# Redesigning a minibinder against a DUF4377 protein

The target is a DUF4377 domain-containing protein from unclassified Spirosoma.

Target sequence: MERSVLLILLLIGVGVSCQKDNLPIPPSANPACFESNPVTHQAKSLKGMVGYRQDVAMYTVNYHLPGTIDSQWTGLVCNLPSDYQVVGKQVQFSGEYRSTLGNIKPLFGGEEIYYLYLSSIN

Starting binder sequence: SRLRLRRLLRRHLRRLRRRLRQYQQLMRQQQRRIRQNQQQQQQQNQQQQQFLQQQYNFYRFWYNFYQDKYDYYDRQYRRALQ

Backbone model:
Amino acid sequence: MERSVLLILLLIGVGVSCQKDNLPIPPSANPACFESNPVTHQAKSLKGMVGYRQDVAMYTVNYHLPGTIDSQWTGLVCNLPSDYQVVGKQVQFSGEYRSTLGNIKPLFGGEEIYYLYLSSIN
Amino acid sequence: SRLRLRRLLRRHLRRLRRRLRQYQQLMRQQQRRIRQNQQQQQQQNQQQQQFLQQQYNFYRFWYNFYQDKYDYYDRQYRRALQ
């Protein structure tokens, strides 16, 4: 329970000590895609919700795996169209998941984090 | 067996309760950031306020989503206690 308190760390001691992170940062241009990382899954017309992951400054599409208790895939999107850069937007999406190679820690048990390259979103 | 079912459901409920607490913490953090942004003497930034509110609503959506699942498994667990 308390082990997953790292969510509190979203604001860890970074804000006011330096100019670079005083306030939550507005989303910027999409980051580079990680095209050399291994493919893990394919998404075919899945339903998700647009989110934002402050620790990596990336928009996400969050997908709860049907039939599971609390499994959720957090897809860090490198090519989210600007019309969809609205946290909370419910979407239907397809694309390709790639491993982050363990470089990004999950915030919850049951969360899996992947880079997501969209082939469609609506 | 009923005992195995009760243990499974109790495990599910613990997992969901933990997830719900995590989303609550995130929601409280965003509320604090919203208030902090409002209190600063800098010119109010409507885009940043909207973004913070959107993040709060995102966590609230998932909190409600898993609360519904918790309520479902809680009913199954109570039925299994009979």
């Amino acid at each position: 329970m308390e082990r997953s308190v790292l969510l509190i760390l979203l604001l860890i001691g970074v804000g006011v000590s330096c100019q670079k992170d005083n306030l939550p940062i507005p989303p910027s241009a999409n980051p580079a895609c990680f095209e050399s990382n291994p493919v893990t899954h394919q998404a075919k017309s899945l339903k998700g919700m647009v989110g934002y992951r402050q620790d990596v400054a990336m928009y996400t599409v969050n997908y709860h795996l049907p039939g599971t208790i609390d499994s959720q895939w957090t897809g860090l999107v490198c090519n989210l169209p600007s019309d969809y850069q609205v946290v909370g937007k419910q979407v239907q999406f397809s694309g390709e998941y790639r491993s982050t190679l363990g470089n990004i820690k999950p915030l919850f048990g049951g969360e899996e984090i992947y880079y997501l390259y969209l082939s469609s979103i609506n | 067996s009923r005992l195995r079912l009760r243990r499974l459901l109790r495990r599910h409920l613990r997992r969901l309760r933990r997830r719900l607490r995590q989303y609550q913490q995130l929601m409280r953090q965003q509320q604090r950031r919203i208030r902090q942004n409002q209190q600063q003497q800098q010119q109010q930034n409507q885009q940043q306020q909207q973004f913070l509110q959107q993040q709060y609503n995102f966590y609230r959506f998932w909190y409600n989503f898993y609360q519904d699942k918790y309520d479902y498994y809680d009913r199954q667990y109570r039925r299994a206690l009979q």

None of these binders has been made or tested; all structures and outcomes are computed predictions.

## Step 1: F65T

What happens when F65T puts a small polar side chain in the binder's second helix?

Result: Predicted affinity is far lower. Binder F65 rests against target H64, and the variant has no reliable pose. The histidine may need a broad ring as its partner.

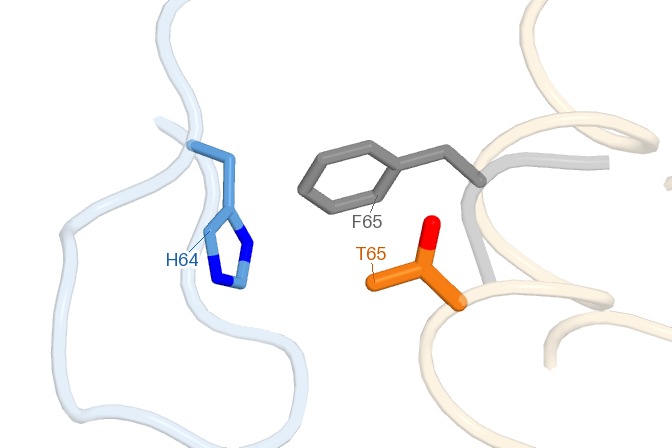
F65T, overlaid on the earlier pose near target H64, with the old side chain gray, the new orange and target residues blue. Here and below, any dashes link polar atoms that lie close in one sampled model; some don't hold up in repeat predictions, and the text doesn't count them.

## Step 2: H12Y

Does H12Y, a larger ring in the first helix, matter?

Result: The variant ranks about the same, so the starting design stays. Either ring lies against target I69, which suggests some tolerance here. Binder L52 loses contact with target P24.

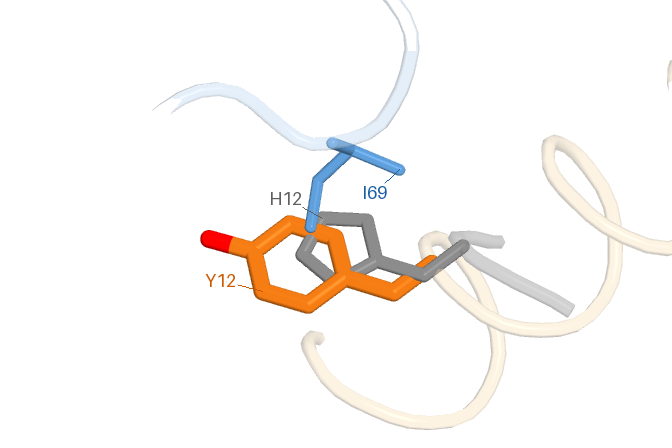
H12Y beside target I69.

## Step 3: F51Y+Q55G+W62D

How does the second helix respond to F51Y+Q55G+W62D?

Result: The design ranks far worse and cannot be placed confidently. Originally, binder F51 contacts target Y52 and V87, binder Q55 grazes both, and binder W62 covers target N62 and H64. Aspartate replaces a broad surface with a charge and glycine can loosen a helix, but no single cause is isolated.

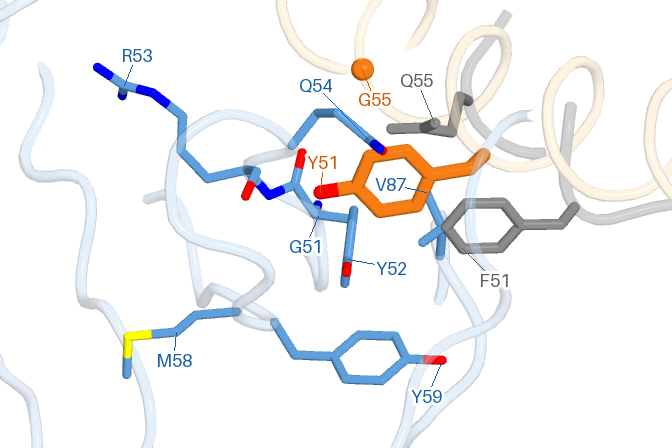
F51Y and Q55G, overlaid on the earlier pose near target Y52 and V87.

## Step 4: F51L+F58L+F65I

What if F51L+F58L+F65I exchanges aromatic rings for aliphatic groups?

Result: This is expected to reduce affinity. The pose shifts: binder L58 keeps target M49 and V87 but loses V50, G51 and N62, and binder I65 leaves target H64. Binder L51 keeps target Y52 and trades V87 for Y59. Although new contacts form elsewhere, hydrophobicity alone seems insufficient.

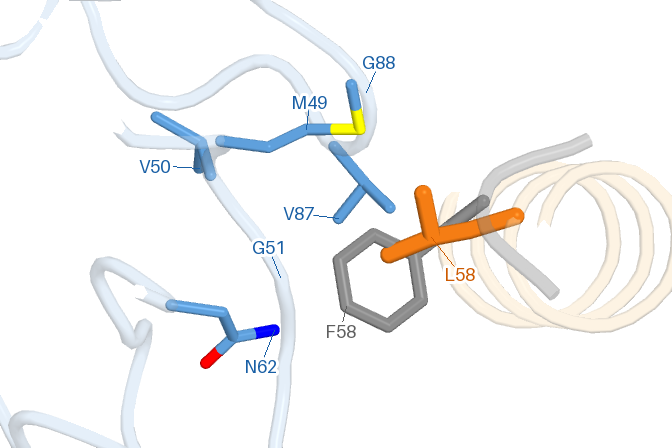
F58L among target M49, V50, G51, N62 and V87.

## Step 5: F61W

What does the added bulk of F61W do in the second helix?

Result: Predicted affinity is essentially unchanged, and F61 stays. Both rings meet target M49. The pose shifts and binder W62 also reaches that methionine, without evident benefit.

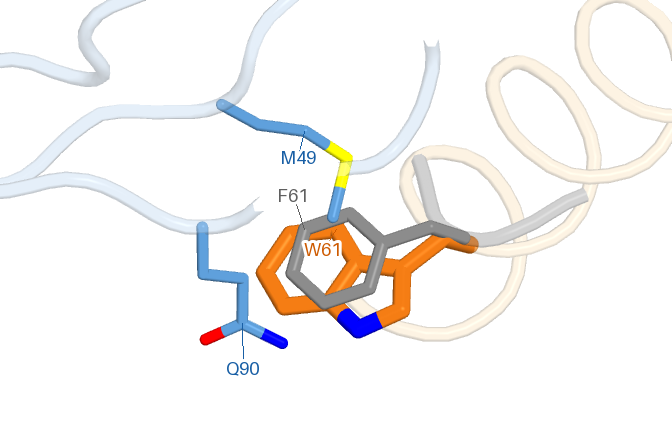
F61W near target M49 and Q90.

## Step 6: N37M

What follows when N37M makes a first-helix position nonpolar?

Result: It ranks far worse, with no dependable pose. Binder N37 has no stable target contact, so the contacts do not explain this.

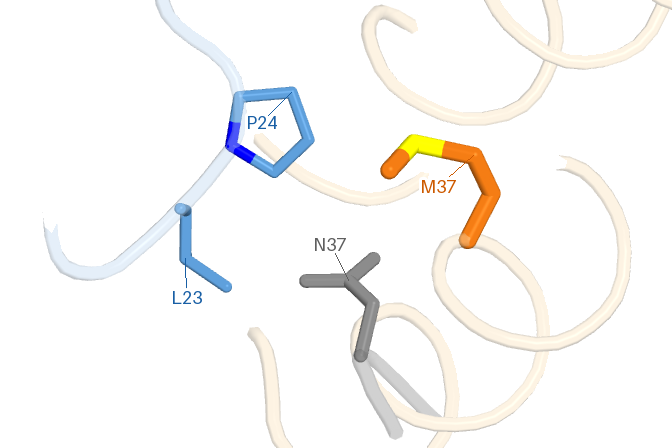
N37M, overlaid on the earlier pose near target L23 and P24.

## Step 7: L26A

How does L26A, which trims a first-helix side chain, fare?

Result: Predicted affinity is much lower, and the binder's placement becomes uncertain. Binder L26 has no lasting target contact in this design. It might support the binder's own fold, though the contacts cannot show that.

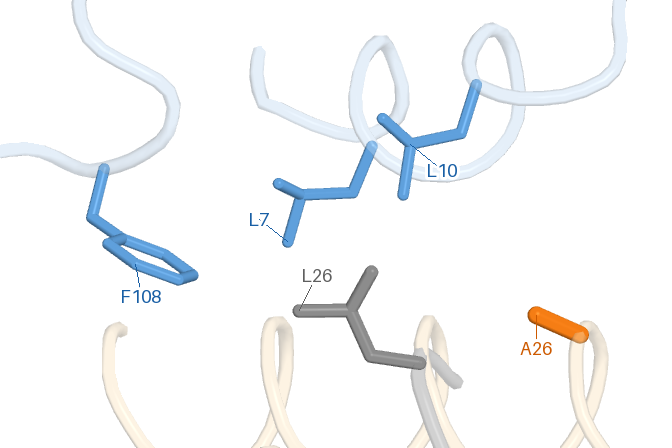
L26A, overlaid on the earlier pose near target L7, L10 and F108.

## Step 8: Q22D+Q29E+Q30T

What comes of making the first helix more acidic with Q22D+Q29E+Q30T?

Result: The design ranks better and becomes the running best. Binder D22 leans on target F108 as the glutamine does, while binder E29 and T30 make no stable target contact. The contacts leave the gain unexplained; perhaps the acids ease repulsion within this arginine-rich helix.

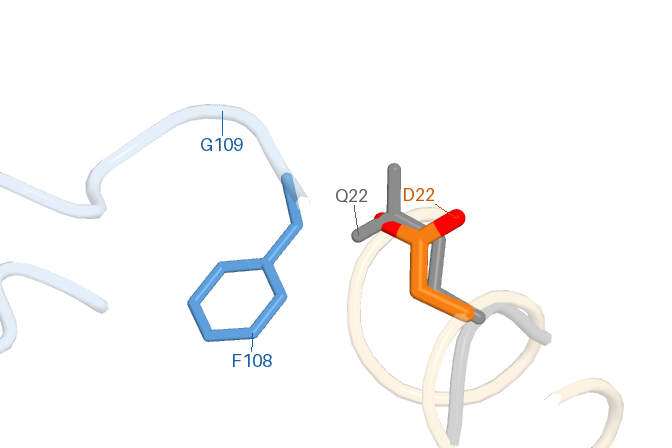
Q22D near target F108 and G109, with the old binder overlaid on the new pose.

## Step 9: H12F+R32Y+N45H

Where does H12F+R32Y+N45H, spanning the first helix and the loop, rank?

Result: It ranks worse than the running best. Binder F12 still meets target I69, and binder positions 32 and 45 lack steady target contacts before and after. The pose shifts, but the cause of the decline is unclear.

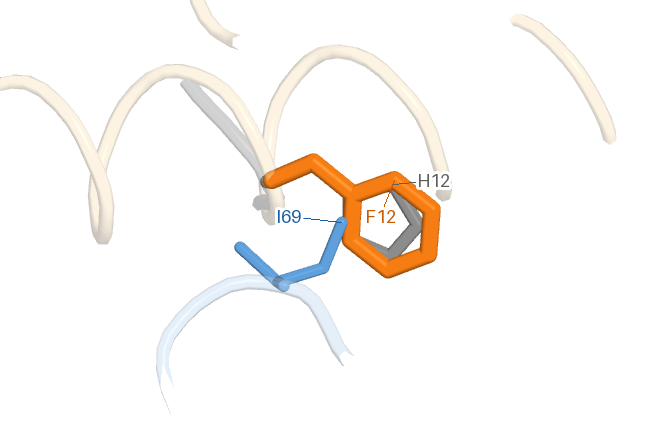
H12F beside target I69.

## Step 10: H12L+Q48N+F51V

What is the effect of changing both helices with H12L+Q48N+F51V?

Result: Predicted affinity is lower. In the running best, binder F51 nestles against target P24, I25, Y52 and V87; valine holds none of them. Binder N48 loses a slight touch on target P24, while binder L12 retains target I69. The missing F51 ring is a plausible but unproven cause.

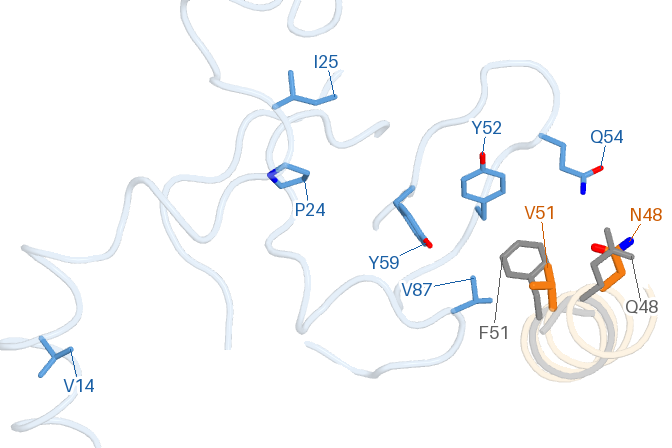
F51V and Q48N near target P24, I25, Y52 and V87.

## Step 11: Q47M+Q55Y+F65L

How does Q47M+Q55Y+F65L in the second helix compare?

Result: It ranks far worse. Binder Y55 rests on target Y52, replacing the glutamine's hydrogen bond to that residue's backbone. Binder L65 still reaches target H64, but binder M47 has no steady partner, the pose shifts, and binder D22 leaves target F108. Several changes may contribute.

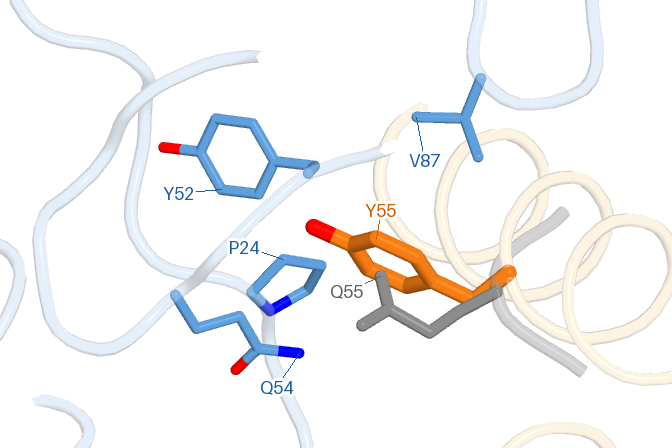
Q55Y near target Y52, Q54 and V87.

## Step 12: Y23N+Q47W+F65S

What if Y23N+Q47W+F65S redistributes the binder's aromatic rings?

Result: This is expected to reduce affinity sharply, and no trustworthy pose emerges. The substitutions remove binder Y23, which hydrogen-bonds to target Q72 and contacts F108, along with the ring against target H64. Binder Q47 has only glancing contacts to lose. F65S resembles the costly F65T but is not tested alone.

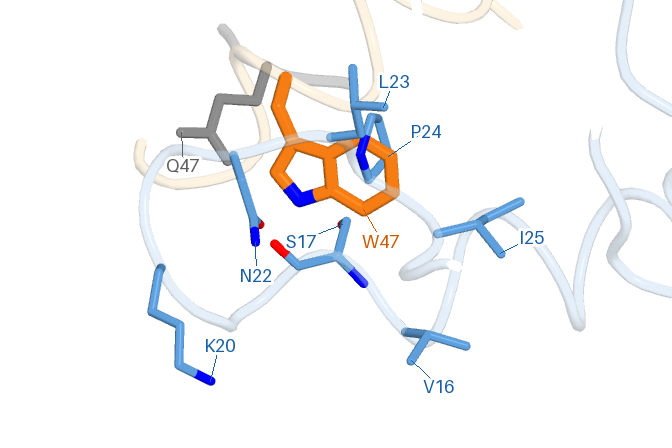
Q47W, overlaid on the earlier pose near target N22, L23 and P24.

## Step 13: Q48K

Does Q48K, adding positive charge early in the second helix, change anything?

Result: The variant ranks worse. Binder Q48 only brushes target P24, and lysine makes no stable contact. So small a loss hardly explains the outcome; extra charge on an already positive binder may matter.

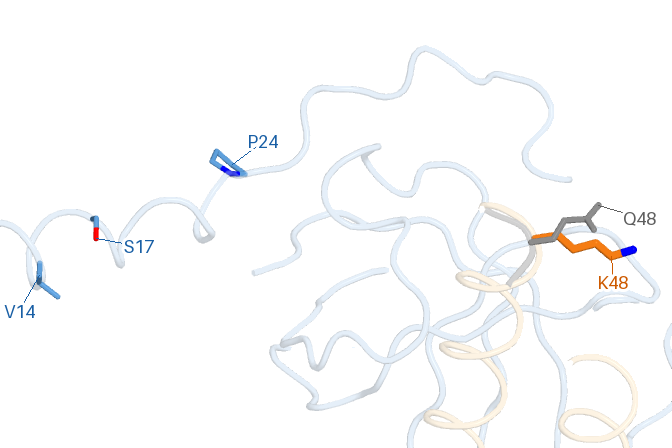
Q48K near target V14, S17 and P24.

## Step 14: R19L+R33M+N45L

What happens when R19L+R33M+N45L makes the first helix and loop more hydrophobic?

Result: Predicted affinity is far lower, with no convincing pose. Binder R19 hydrogen-bonds to the backbone of target D70 and G109 and lies against D70 and F108. A leucine side chain cannot make those bonds. That is a likely cause, although step 6 warns against dismissing positions without contacts, such as binder R33 and N45.

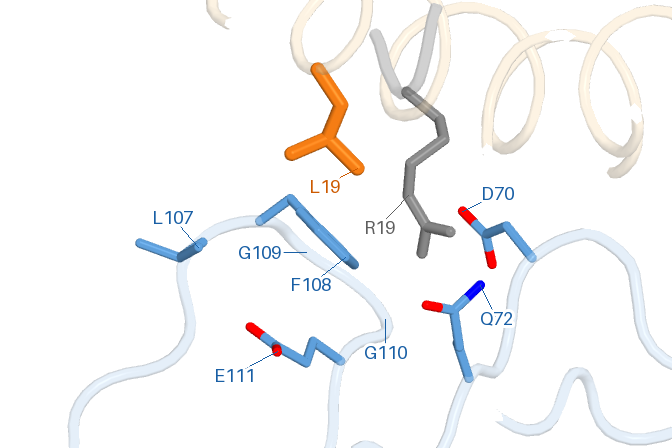
R19L, overlaid on the earlier pose near target D70, F108 and G109.

## Step 15: R15L

How does removing a first-helix charge with R15L play out?

Result: The ranking is about level, and R15 stays. Leucine keeps the contact with target I69 but gives up the salt bridge to target D70. That bridge appears dispensable, perhaps because water competes for both charges.

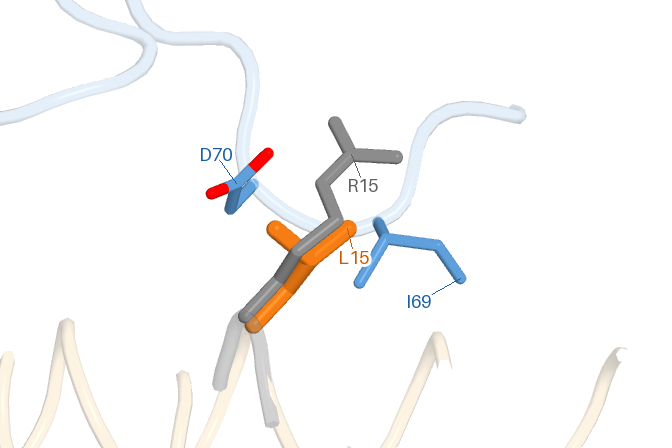
R15L beside target I69 and D70.

## Step 16: H12Q+F58M+F65L

What does H12Q+F58M+F65L do by replacing rings with flexible chains?

Result: The design ranks much worse. Binder Q12 keeps target I69, but binder M58 loses target V50 and N62, and binder L65 slips from target H64. The hydrogen bond from binder Y66 to target Q72 also disappears. As in step 4, the phenylalanines may help seat their neighbors.

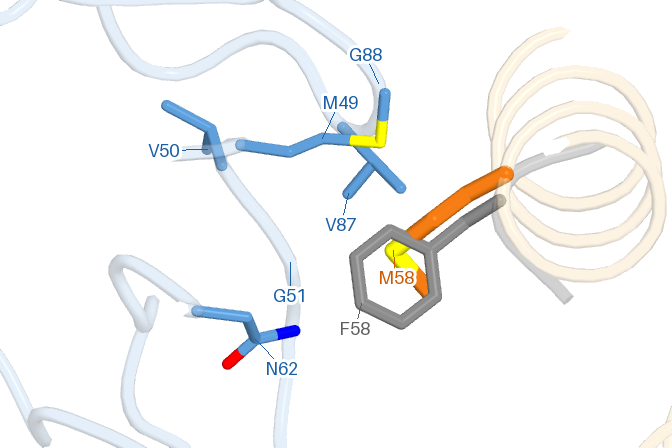
F58M among target M49, V50, G51, N62 and V87.

## Step 17: K69I

What about K69I, a branched nonpolar side chain in the second helix?

Result: Predicted affinity is far higher, making this the running best. Binder K69 contacts target H64 and I69 and hydrogen-bonds to the backbone of target T68. The isoleucine merely grazes target H64 and I69, and binder Y23 loses its bond to target Q72. These losses do not explain a gain; possibly the binder avoids the cost of partly burying a charge.

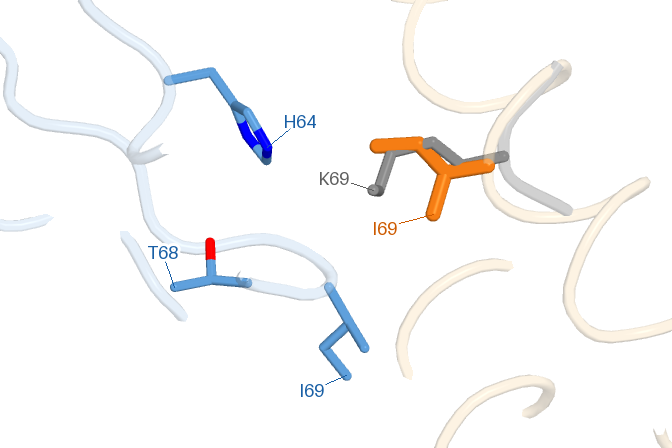
Binder K69I near target H64, T68 and I69.

## Step 18: H12Y+L26F+R33A

How does the first helix take H12Y+L26F+R33A?

Result: The combination is expected to enhance affinity and is carried forward. Binder L26 by now touches target F108, and phenylalanine extends that contact to L107. Binder Y12 keeps target I69, while binder A33 loses a faint touch on target Q54. Binder Y23 regains its bond to target Q72 but leaves F108. Wider nonpolar coverage may help, though no substitution can take sole credit.

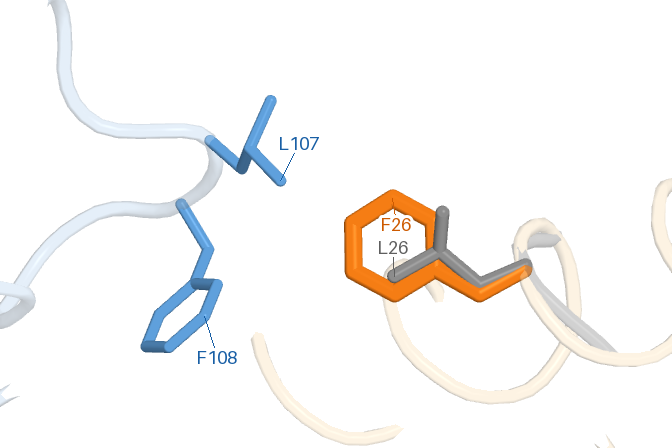
L26F near target L107 and F108, with the old binder overlaid on the new pose.

## Step 19: Q48K+Q54R+D71N

What if Q48K+Q54R+D71N makes the second helix more positive?

Result: It ranks far worse. Binder R54 keeps target V87 and adds V86, other contacts form elsewhere, and binder positions 48 and 71 still lack stable partners. The contacts do not account for the drop, but unfavorable added charge would fit step 13.

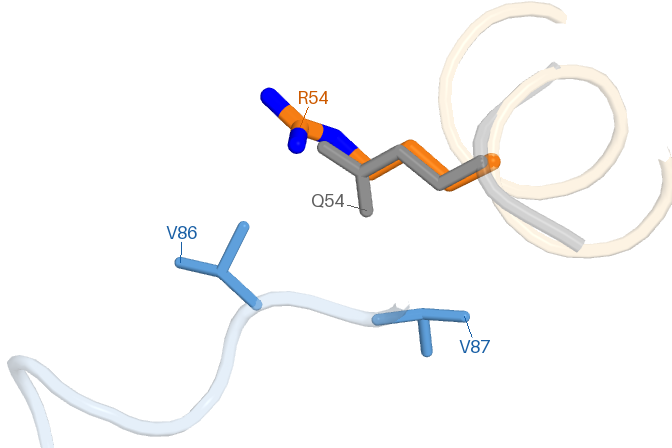
Binder Q54R beside target V86 and V87.

## What this target wants from a binder

The overall best design comes from step 18. It carries H12Y+Q22D+L26F+Q29E+Q30T+R33A+K69I, ranks far better than the start, and has a confidently predicted interface.

Final binder sequence: SRLRLRRLLRRYLRRLRRRLRDYQQFMRETQRAIRQNQQQQQQQNQQQQQFLQQQYNFYRFWYNFYQDIYDYYDRQYRRALQ

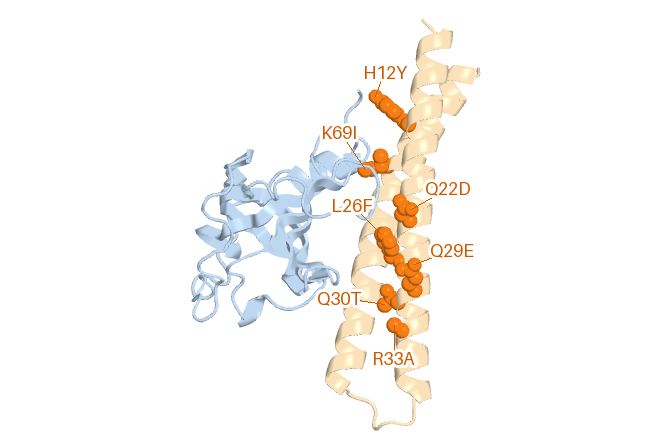
The final complex, with the target pale blue, the binder pale orange and side chains differing from the start as orange spheres.

The predictions favor an aromatic second helix against the target's strands. Binder F51 meets target Y52 and V87, binder F58 spans target M49 to G51, N62 and V87, and binder F61, W62 and F65 cover target M49, N62 and H64 between them. Binder Y66 adds hydrogen bonds to target H64 and Q72. Every variant lacking F51, F58, W62 or F65 ranks worse, though only F65 is replaced alone.

Against the target's loops, the favored design uses binder R19 for hydrogen bonds to the backbone of target D70 and G109, and a large nonpolar side chain at binder position 26 beside target L107 and F108. Near target I69, isoleucine is strongly preferred to lysine at binder position 69, while binder position 12 accepts histidine or tyrosine and position 15 arginine or leucine. The acidic set of binder D22, E29 and T30 is favored as a group.

The predictions argue against shrinking the interface rings, making the second helix more positive, and assuming that a position without target contacts, such as binder N37, is free to change.